Side-chain swaps in a nanobody against a NIPSNAP family protein

A phenylalanine on a helix, near a tyrosine from a strand, gives an aromatic patch to this site on the target, a NIPSNAP family containing protein. The binder is a 126-residue nanobody. All structures and binding effects here are computed, not measured.

Target: MKTIQLRTYTIVDGEFDAFLEWWKEWMPRVRAAAGFGIEFAYAVRESNQFVWAVSIEGDEAAFLELESTYMASEGRAEAFAGVPQRVAVSKVGFVEALA

Starting nanobody: QVQLVESGGGLVQAGGSLRLSCAASGRIHSDNTDGWFRQAPGKEREIVGAINDFYGKTYYADSVRGRVTISRDYAQNTVYLQMNSLKPEDTAVYYCAANPENVNDIKELLEGMDYWGQGTQVTVSS

The predicted pose of the binder on its target:
Amino acid sequence: MKTIQLRTYTIVDGEFDAFLEWWKEWMPRVRAAAGFGIEFAYAVRESNQFVWAVSIEGDEAAFLELESTYMASEGRAEAFAGVPQRVAVSKVGFVEALA
Amino acid sequence: QVQLVESGGGLVQAGGSLRLSCAASGRIHSDNTDGWFRQAPGKEREIVGAINDFYGKTYYADSVRGRVTISRDYAQNTVYLQMNSLKPEDTAVYYCAANPENVNDIKELLEGMDYWGQGTQVTVSS
Repeated sequence: MKTIQLRTYTIVDGEFDAFLEWWKEWMPRVRAAAGFGIEFAYAVRESNQFVWAVSIEGDEAAFLELESTYMASEGRAEAFAGVPQRVAVSKVGFVEALA
Repeated sequence: QVQLVESGGGLVQAGGSLRLSCAASGRIHSDNTDGWFRQAPGKEREIVGAINDFYGKTYYADSVRGRVTISRDYAQNTVYLQMNSLKPEDTAVYYCAANPENVNDIKELLEGMDYWGQGTQVTVSS
């Protein structure tokens, strides 16, 4: 069973390229080290948005437990240390894959 | 589908402390914005404080600044409001609320909360 969380960010105006550099440097390896997979990641430059999805093999309860561990992890703390707030709005939710 | 349940309210003497808990069930994601609000009899609901886990930011209303702390226990999916040096004017029903969006503007927090708990009574006697 795979649980997928869709993540939609609106990026602070003028910070898009810096956000992408930070995301590419940190998120694939920090998420993988925490036990998440990345389903896709898209930069939507026309609307200043970044849309990506993370996943685990397990149910929603297992996902939320792992996410809680990740939020408290040293890896995440290191990735966010000293980083300006570039995500103005984020919206997340569980989704079902159709394709 | 998210349920929020407050606990920890009660009667306390002025100068005392209470810790309120907000236990979440259902589809609560860790990068929500969570807030504590209160409503005294005959008054409008007001924000007490908020926490944004995405960047680890907290906000506190001036009326409680320095006397309250919001924190989260990720393992228990619970948000806490620690209240110290309580005053009779802190008497109110306290509500926790959650917004699945990470919001930077505090005014939007008041308008953007999607999920609300039932409230817990805090009574501060003189």

Numbering runs sequentially along each chain, not by an antibody scheme. At the start, the binder's CDR1 lies near target Q5, R7, E60 and E67, CDR2 meets the patch at Y9 and F80, and CDR3 follows the strand from V89 to K91. Each mutant is built on and compared with the baseline, the best design so far.

The first mutant combines D34->M in CDR1 with N102->S in CDR3. Binder D34 has no steady target contact, while N102 rests on target S90 and hydrogen-bonds to it, backbone to backbone. The pair ranks higher and becomes the baseline. M34 also lacks steady contact, and S102 only brushes target A88, V89 and S90. The contacts do not explain the gain, and neither swap can be credited alone.

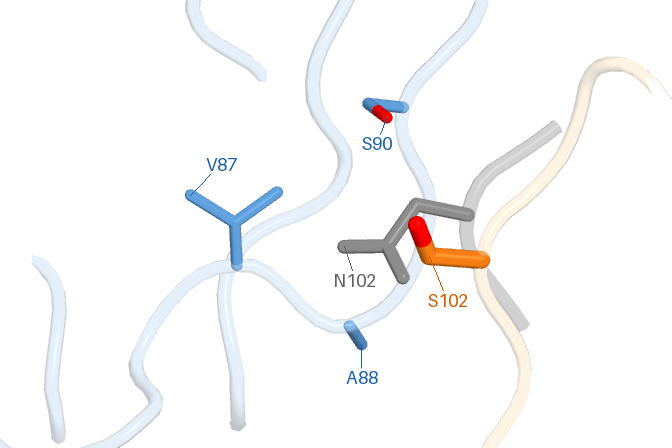
N102->S is shown with the old side chain gray, the new one orange, and target V87, A88 and S90 blue. Dashes in these pictures mark polar contacts in a single prediction; the text follows the consensus of the predictions, so the two can differ.

S30->P in CDR1 comes with F54->N in CDR2. Binder S30 touches target E67 and M71, with a backbone hydrogen bond to E67. F54 lies against target Y9, F80 and V87, its backbone bonded to R76. Predicted binding is weaker. P30 touches target E67, S68 and M71 without the bond, while N54 keeps the R76 bond and trades the ring's packing for a hydrogen bond to S90. Either swap could be responsible.

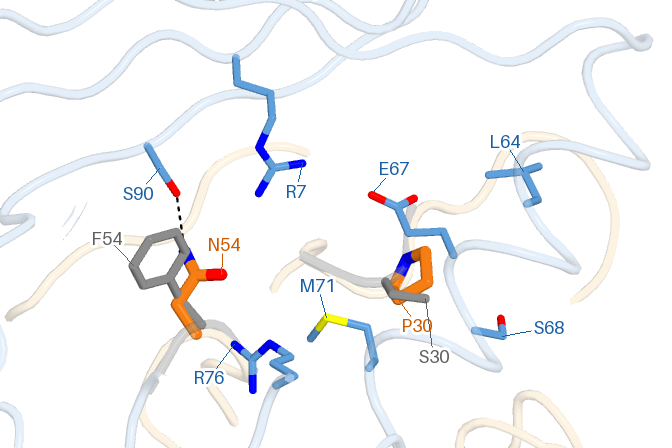
S30->P and F54->N appear near target E67, M71, R76 and S90.

F54->D alone replaces the ring that lies on target Y9, F80 and V87. The predicted loss is large. D54 only grazes target R7, R76 and S90, and binder Y55 loses its hydrogen bonds to the target backbone. A small, charged side chain probably suits this nonpolar patch poorly.

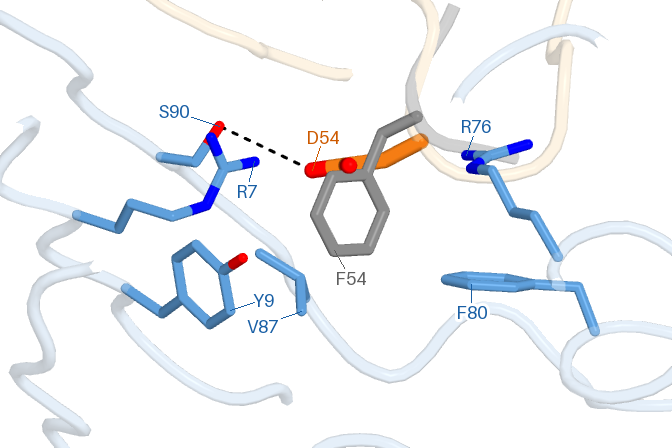
Target Y9, R76, F80 and V87 are drawn around F54->D.

Y55->G removes a CDR2 side chain that covers target F80, Q85 and V87 and hydrogen-bonds to the backbone of R86 and V87. The mutant ranks far lower. G55 scarcely reaches target Q85, and binder F54 loses its hold on target R76 and F80, suggesting that the neighbouring rings support each other.

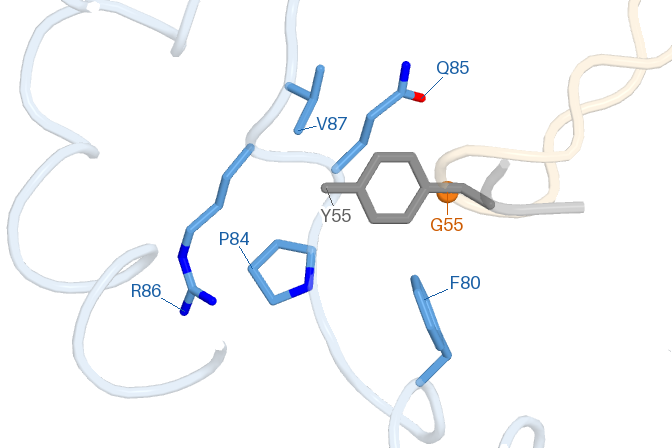
Y55->G is shown with target F80, Q85, R86 and V87.

D53->E lengthens a CDR2 residue in faint contact with target M71 and R76. Predicted binding is about the same, and the baseline keeps D53. E53 touches the same residues just as lightly, so the extra methylene seems to find nothing useful.

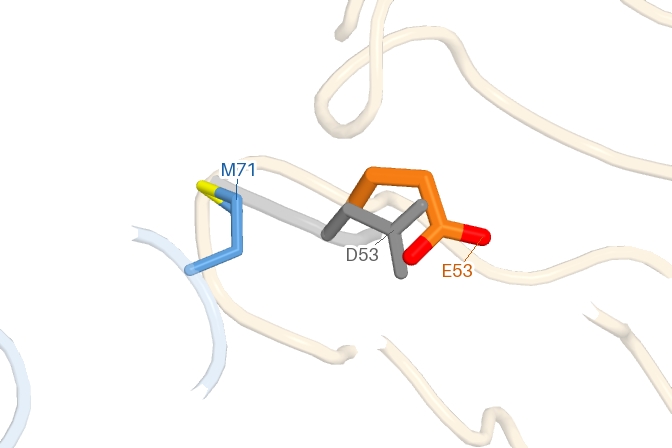
D53->E appears beside target M71.

D53->W puts a large ring at that same margin by target M71 and R76. It ranks lower. W53 gains a backbone hydrogen bond to target R76, but no firm packing. The contacts leave the loss unexplained, though bulk may strain the loop.

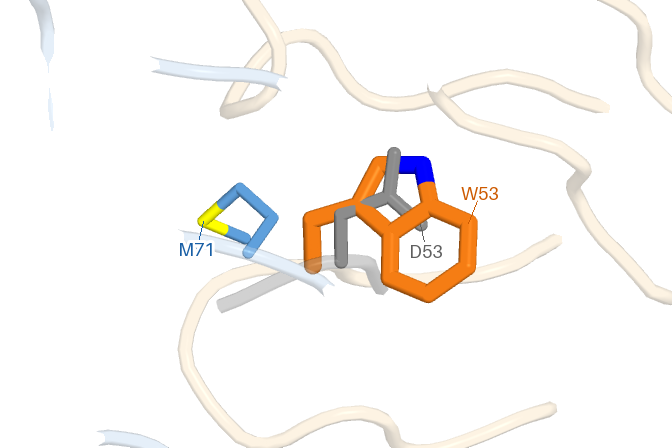
Target M71 is drawn next to D53->W.

S102->R replaces the serine that brushes target A88, V89 and S90. The swap is predicted to weaken binding. R102 only skims target V89, S90 and K91, and binder H29 loses packing against target Q5 and G93. A positive charge near target K91 may be unwelcome.

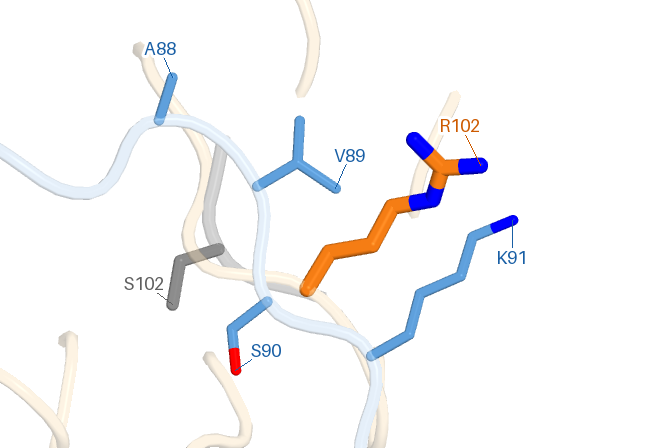
S102->R is shown along target A88 to K91.

H29->S shrinks a CDR1 residue that hydrogen-bonds to target Q5 and lies against Q5, L64, V92, G93 and F94. The ranking is essentially unchanged, and H29 stays. S29 retains only a light touch on target V92, and binder R27 and S30 lose contacts too. The contacts do not explain why this costs so little.

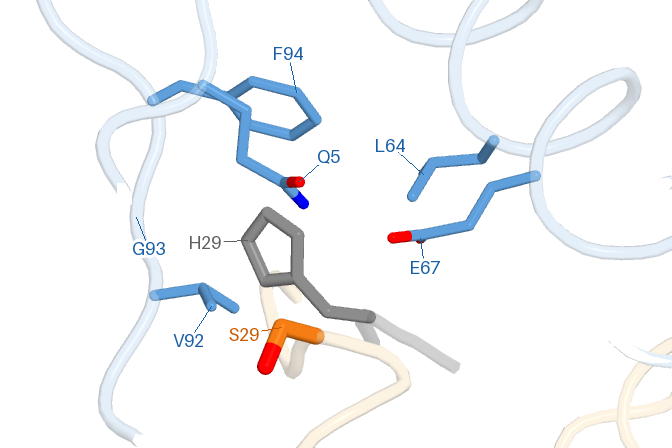
H29->S appears among target Q5, L64, V92 and F94.

E101->I changes a CDR3 glutamate that rests on target V89 and K91 and forms a salt bridge with K91. The result is a predicted gain, and I101 joins the baseline. The isoleucine lies against target K91, while binder D31 gains packing on target S90. An exposed salt bridge often earns little, so nonpolar contact with the lysine's hydrocarbon stem may be worth more.

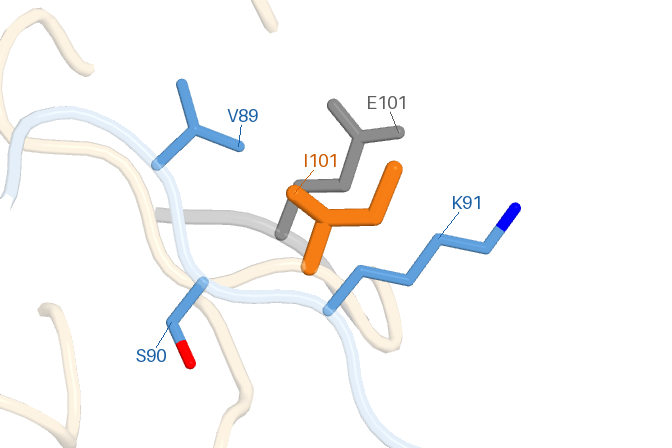
E101->I is shown with target V89, S90 and K91.

V103->E adds a charge where CDR3 rests on target V89. This mutant ranks lower. E103 still touches V89, but binder S30 loses a hydrogen bond to target E67, and binder D31 its packing on target S90. Holding a carboxylate against a nonpolar side chain probably carries a desolvation cost.

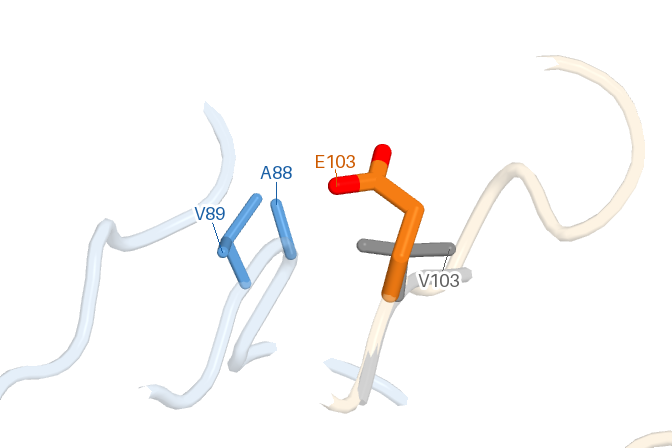
Target A88 and V89 are drawn beside V103->E.

I101->P replaces the isoleucine lying on target K91. Predicted binding is much weaker. P101 only grazes target V89, S90 and K91. Binder S30 shifts a hydrogen bond from target E67 to S68, and binder D31 loses its bond to target S90. Proline may both lack the reach and constrain the CDR3 backbone.

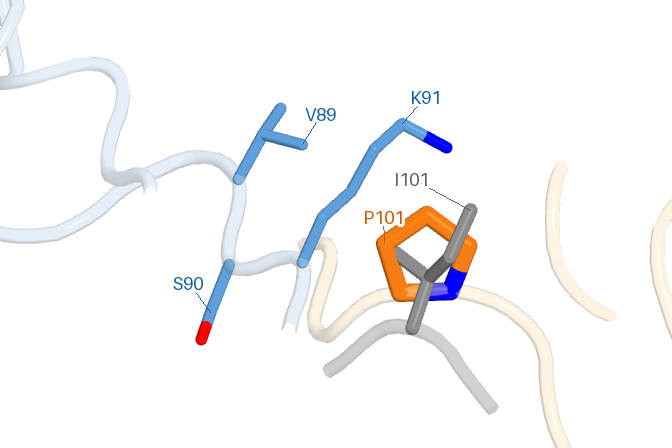
I101->P appears alongside target V89, S90 and K91.

I28->T alters a CDR1 residue that hardly reaches target L64. A large predicted loss follows. T28 lightly touches target L64 and F94, while binder H29, D31 and N104 all lose contacts. The isoleucine may shape the loop through packing within the nanobody.

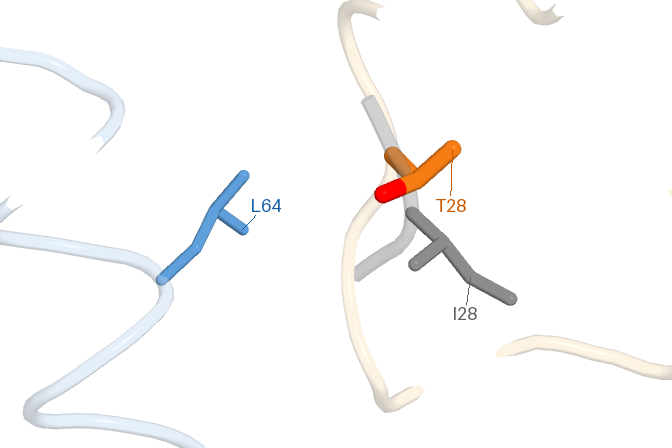
I28->T is shown near target L64.

S30->R replaces a serine that now hydrogen-bonds to target E67 through both backbone and side chain, and touches M71. It ranks lower. R30 keeps the backbone bond, spreads over target L64, E67 and S68, and bonds to S68, but forms no salt bridge. Binder H29 and D31 lose packing, so the long side chain may displace its neighbours.

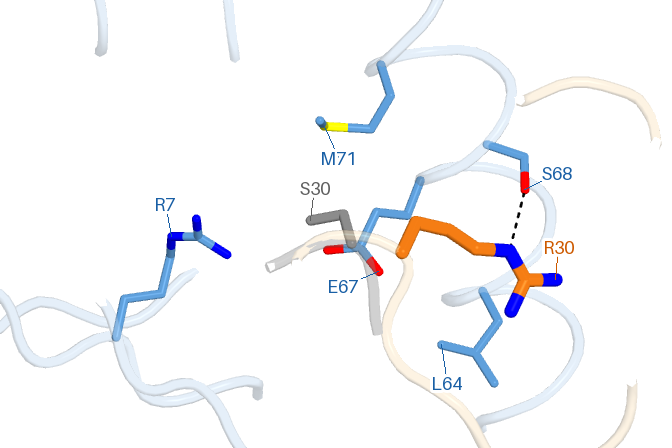
Target L64, E67, S68 and M71 are drawn around S30->R.

D53->Y returns to the aspartate at the edge of target M71 and R76. The swap is predicted to weaken binding greatly. Y53 remains in marginal contact, while binder D31 and F54 lose their contacts with target S90. As with tryptophan, a ring here may disturb the surrounding loops.

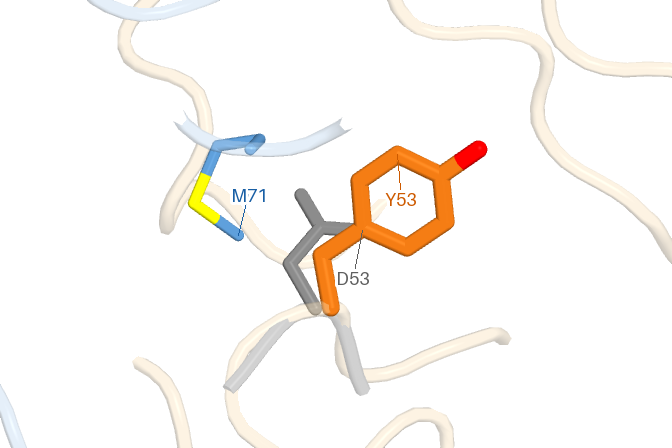
D53->Y appears next to target M71.

I28->V is paired with F54->G. Binder I28 brushes target L64, and F54 lies against target Y9, F80, V87 and S90. The pair ranks far lower. V28 still brushes L64, while G54 keeps only the backbone bond to target R76. Losing the ring is a plausible cause, given F54->D, but the valine may contribute.

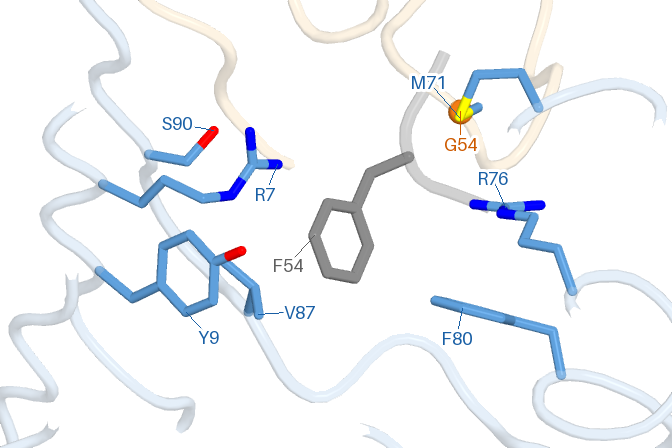
F54->G is shown with target Y9, R76, F80 and V87.

N104->L changes a CDR3 asparagine that hydrogen-bonds to the backbone of target Q85 and V87, rests on A88 and pairs with the A88 backbone. Predicted binding is stronger, and L104 enters the baseline. Leucine keeps the backbone pairing and lies against target Q85 and A88, giving up the side-chain bonds. Those bonds may have barely repaid the cost of shedding water, whereas a nonpolar group of similar size benefits from burial.

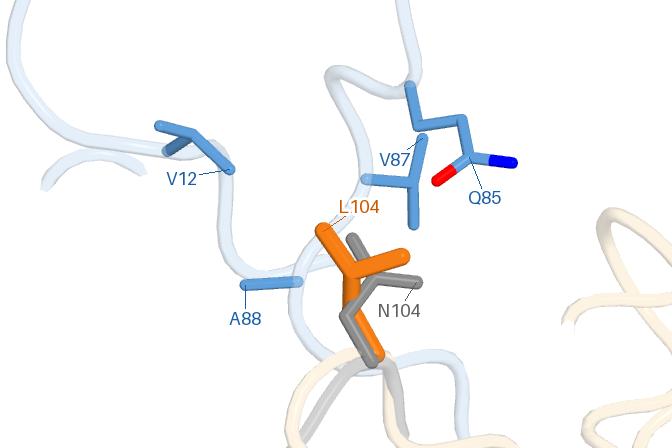
N104->L appears among target V12, Q85, V87 and A88.

I28->N puts an amide where isoleucine skims target L64. The mutant ranks far lower. N28 instead grazes target V92, G93 and F94, and binder H29 loses its contacts with target Q5 and V92 as binder S30 takes up a bond to Q5. This suggests that CDR1 shifts without its hydrophobic support.

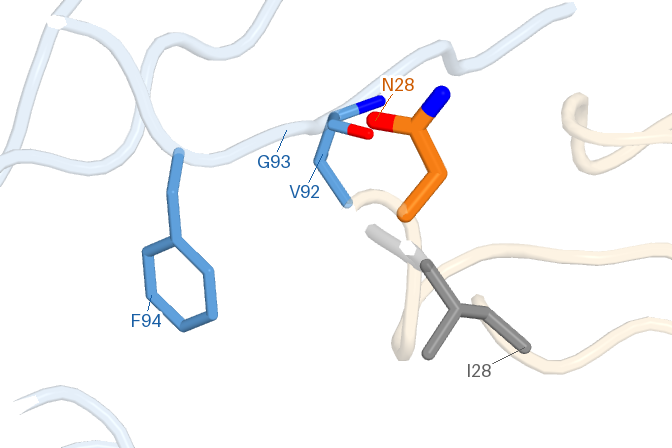
I28->N is shown near target V92, G93 and F94, with the old binder laid onto the new pose.

Y55->F removes the hydroxyl from the tyrosine that covers target F80, Q85 and V87 and bonds to the R86 and V87 backbone. The predicted loss is large. F55 still touches Q85 and V87, but the bonds are gone, and neither it nor binder F54 rests on target F80. The hydroxyl probably holds the pair of rings in position.

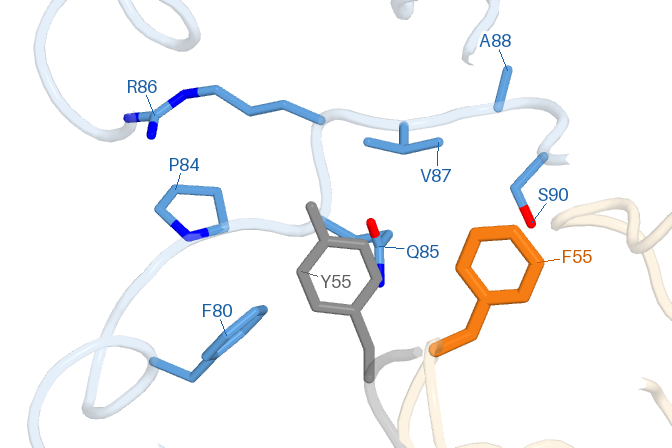
Target F80, Q85, R86 and V87 are drawn around Y55->F.

R27->G removes a CDR1 side chain that forms a salt bridge with target E60 and leans on F94. Predicted binding is far weaker. G27 has no steady target contact. The lost interactions are a likely cause, although glycine may also loosen the loop.

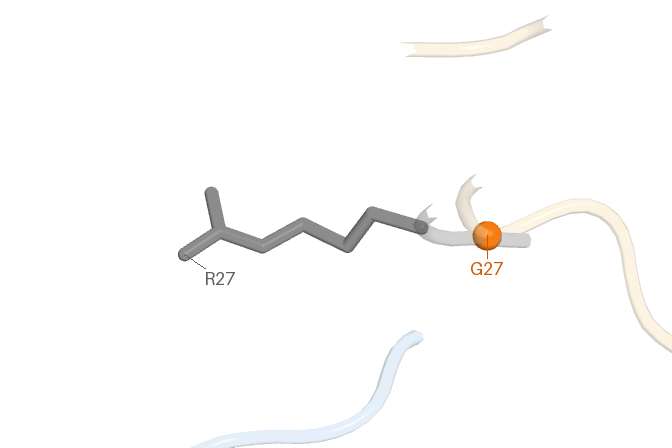
R27->G is shown with the old binder laid onto the new pose and no target residue close enough to draw.

The best design overall carries D34->M, E101->I, N102->S and N104->L. It ranks far higher than the start, and its interface is predicted with confidence. In this model, binder S102 makes the backbone bond to target S90 that N102 makes at the start.

Final nanobody: QVQLVESGGGLVQAGGSLRLSCAASGRIHSDNTMGWFRQAPGKEREIVGAINDFYGKTYYADSVRGRVTISRDYAQNTVYLQMNSLKPEDTAVYYCAANPISVLDIKELLEGMDYWGQGTQVTVSS

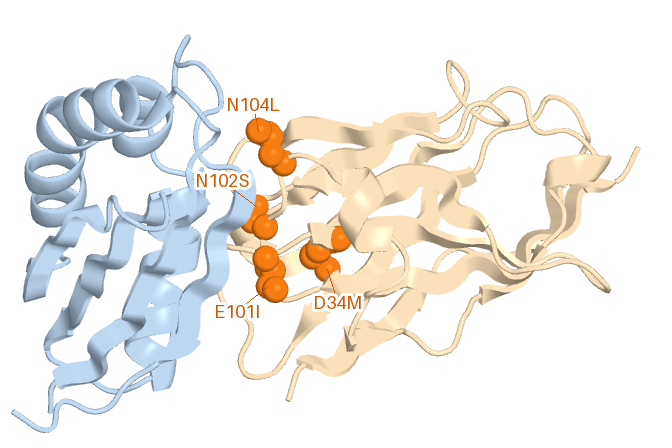
The final complex is shown with the target pale blue, the binder pale orange and the changed side chains as orange spheres.

The predictions favor a binder with aromatic rings at 54 and 55: phenylalanine on target Y9, F80 and V87, and tyrosine with its hydroxyl on the target backbone at R86 and V87. In CDR1 they favor arginine at 27 facing target E60, serine at 30 beside target E67, and isoleucine at 28 despite its scant contact. Binder H29 gives way to serine at little cost, while the salt bridge from binder D31 to target R7 is untested. Along the target from Q85 to K91, the favored CDR3 combines backbone pairing at 102 and 104 with aliphatic side chains at 101, 103 and 104, even at the expense of a salt bridge or side-chain hydrogen bonds.

In the binder, the predictions argue against small or polar residues at 54, losing the hydroxyl at 55, aromatic bulk at 53, glycine at 27, polar residues at 28, arginine at 30 or 102, proline at 101 and glutamate at 103.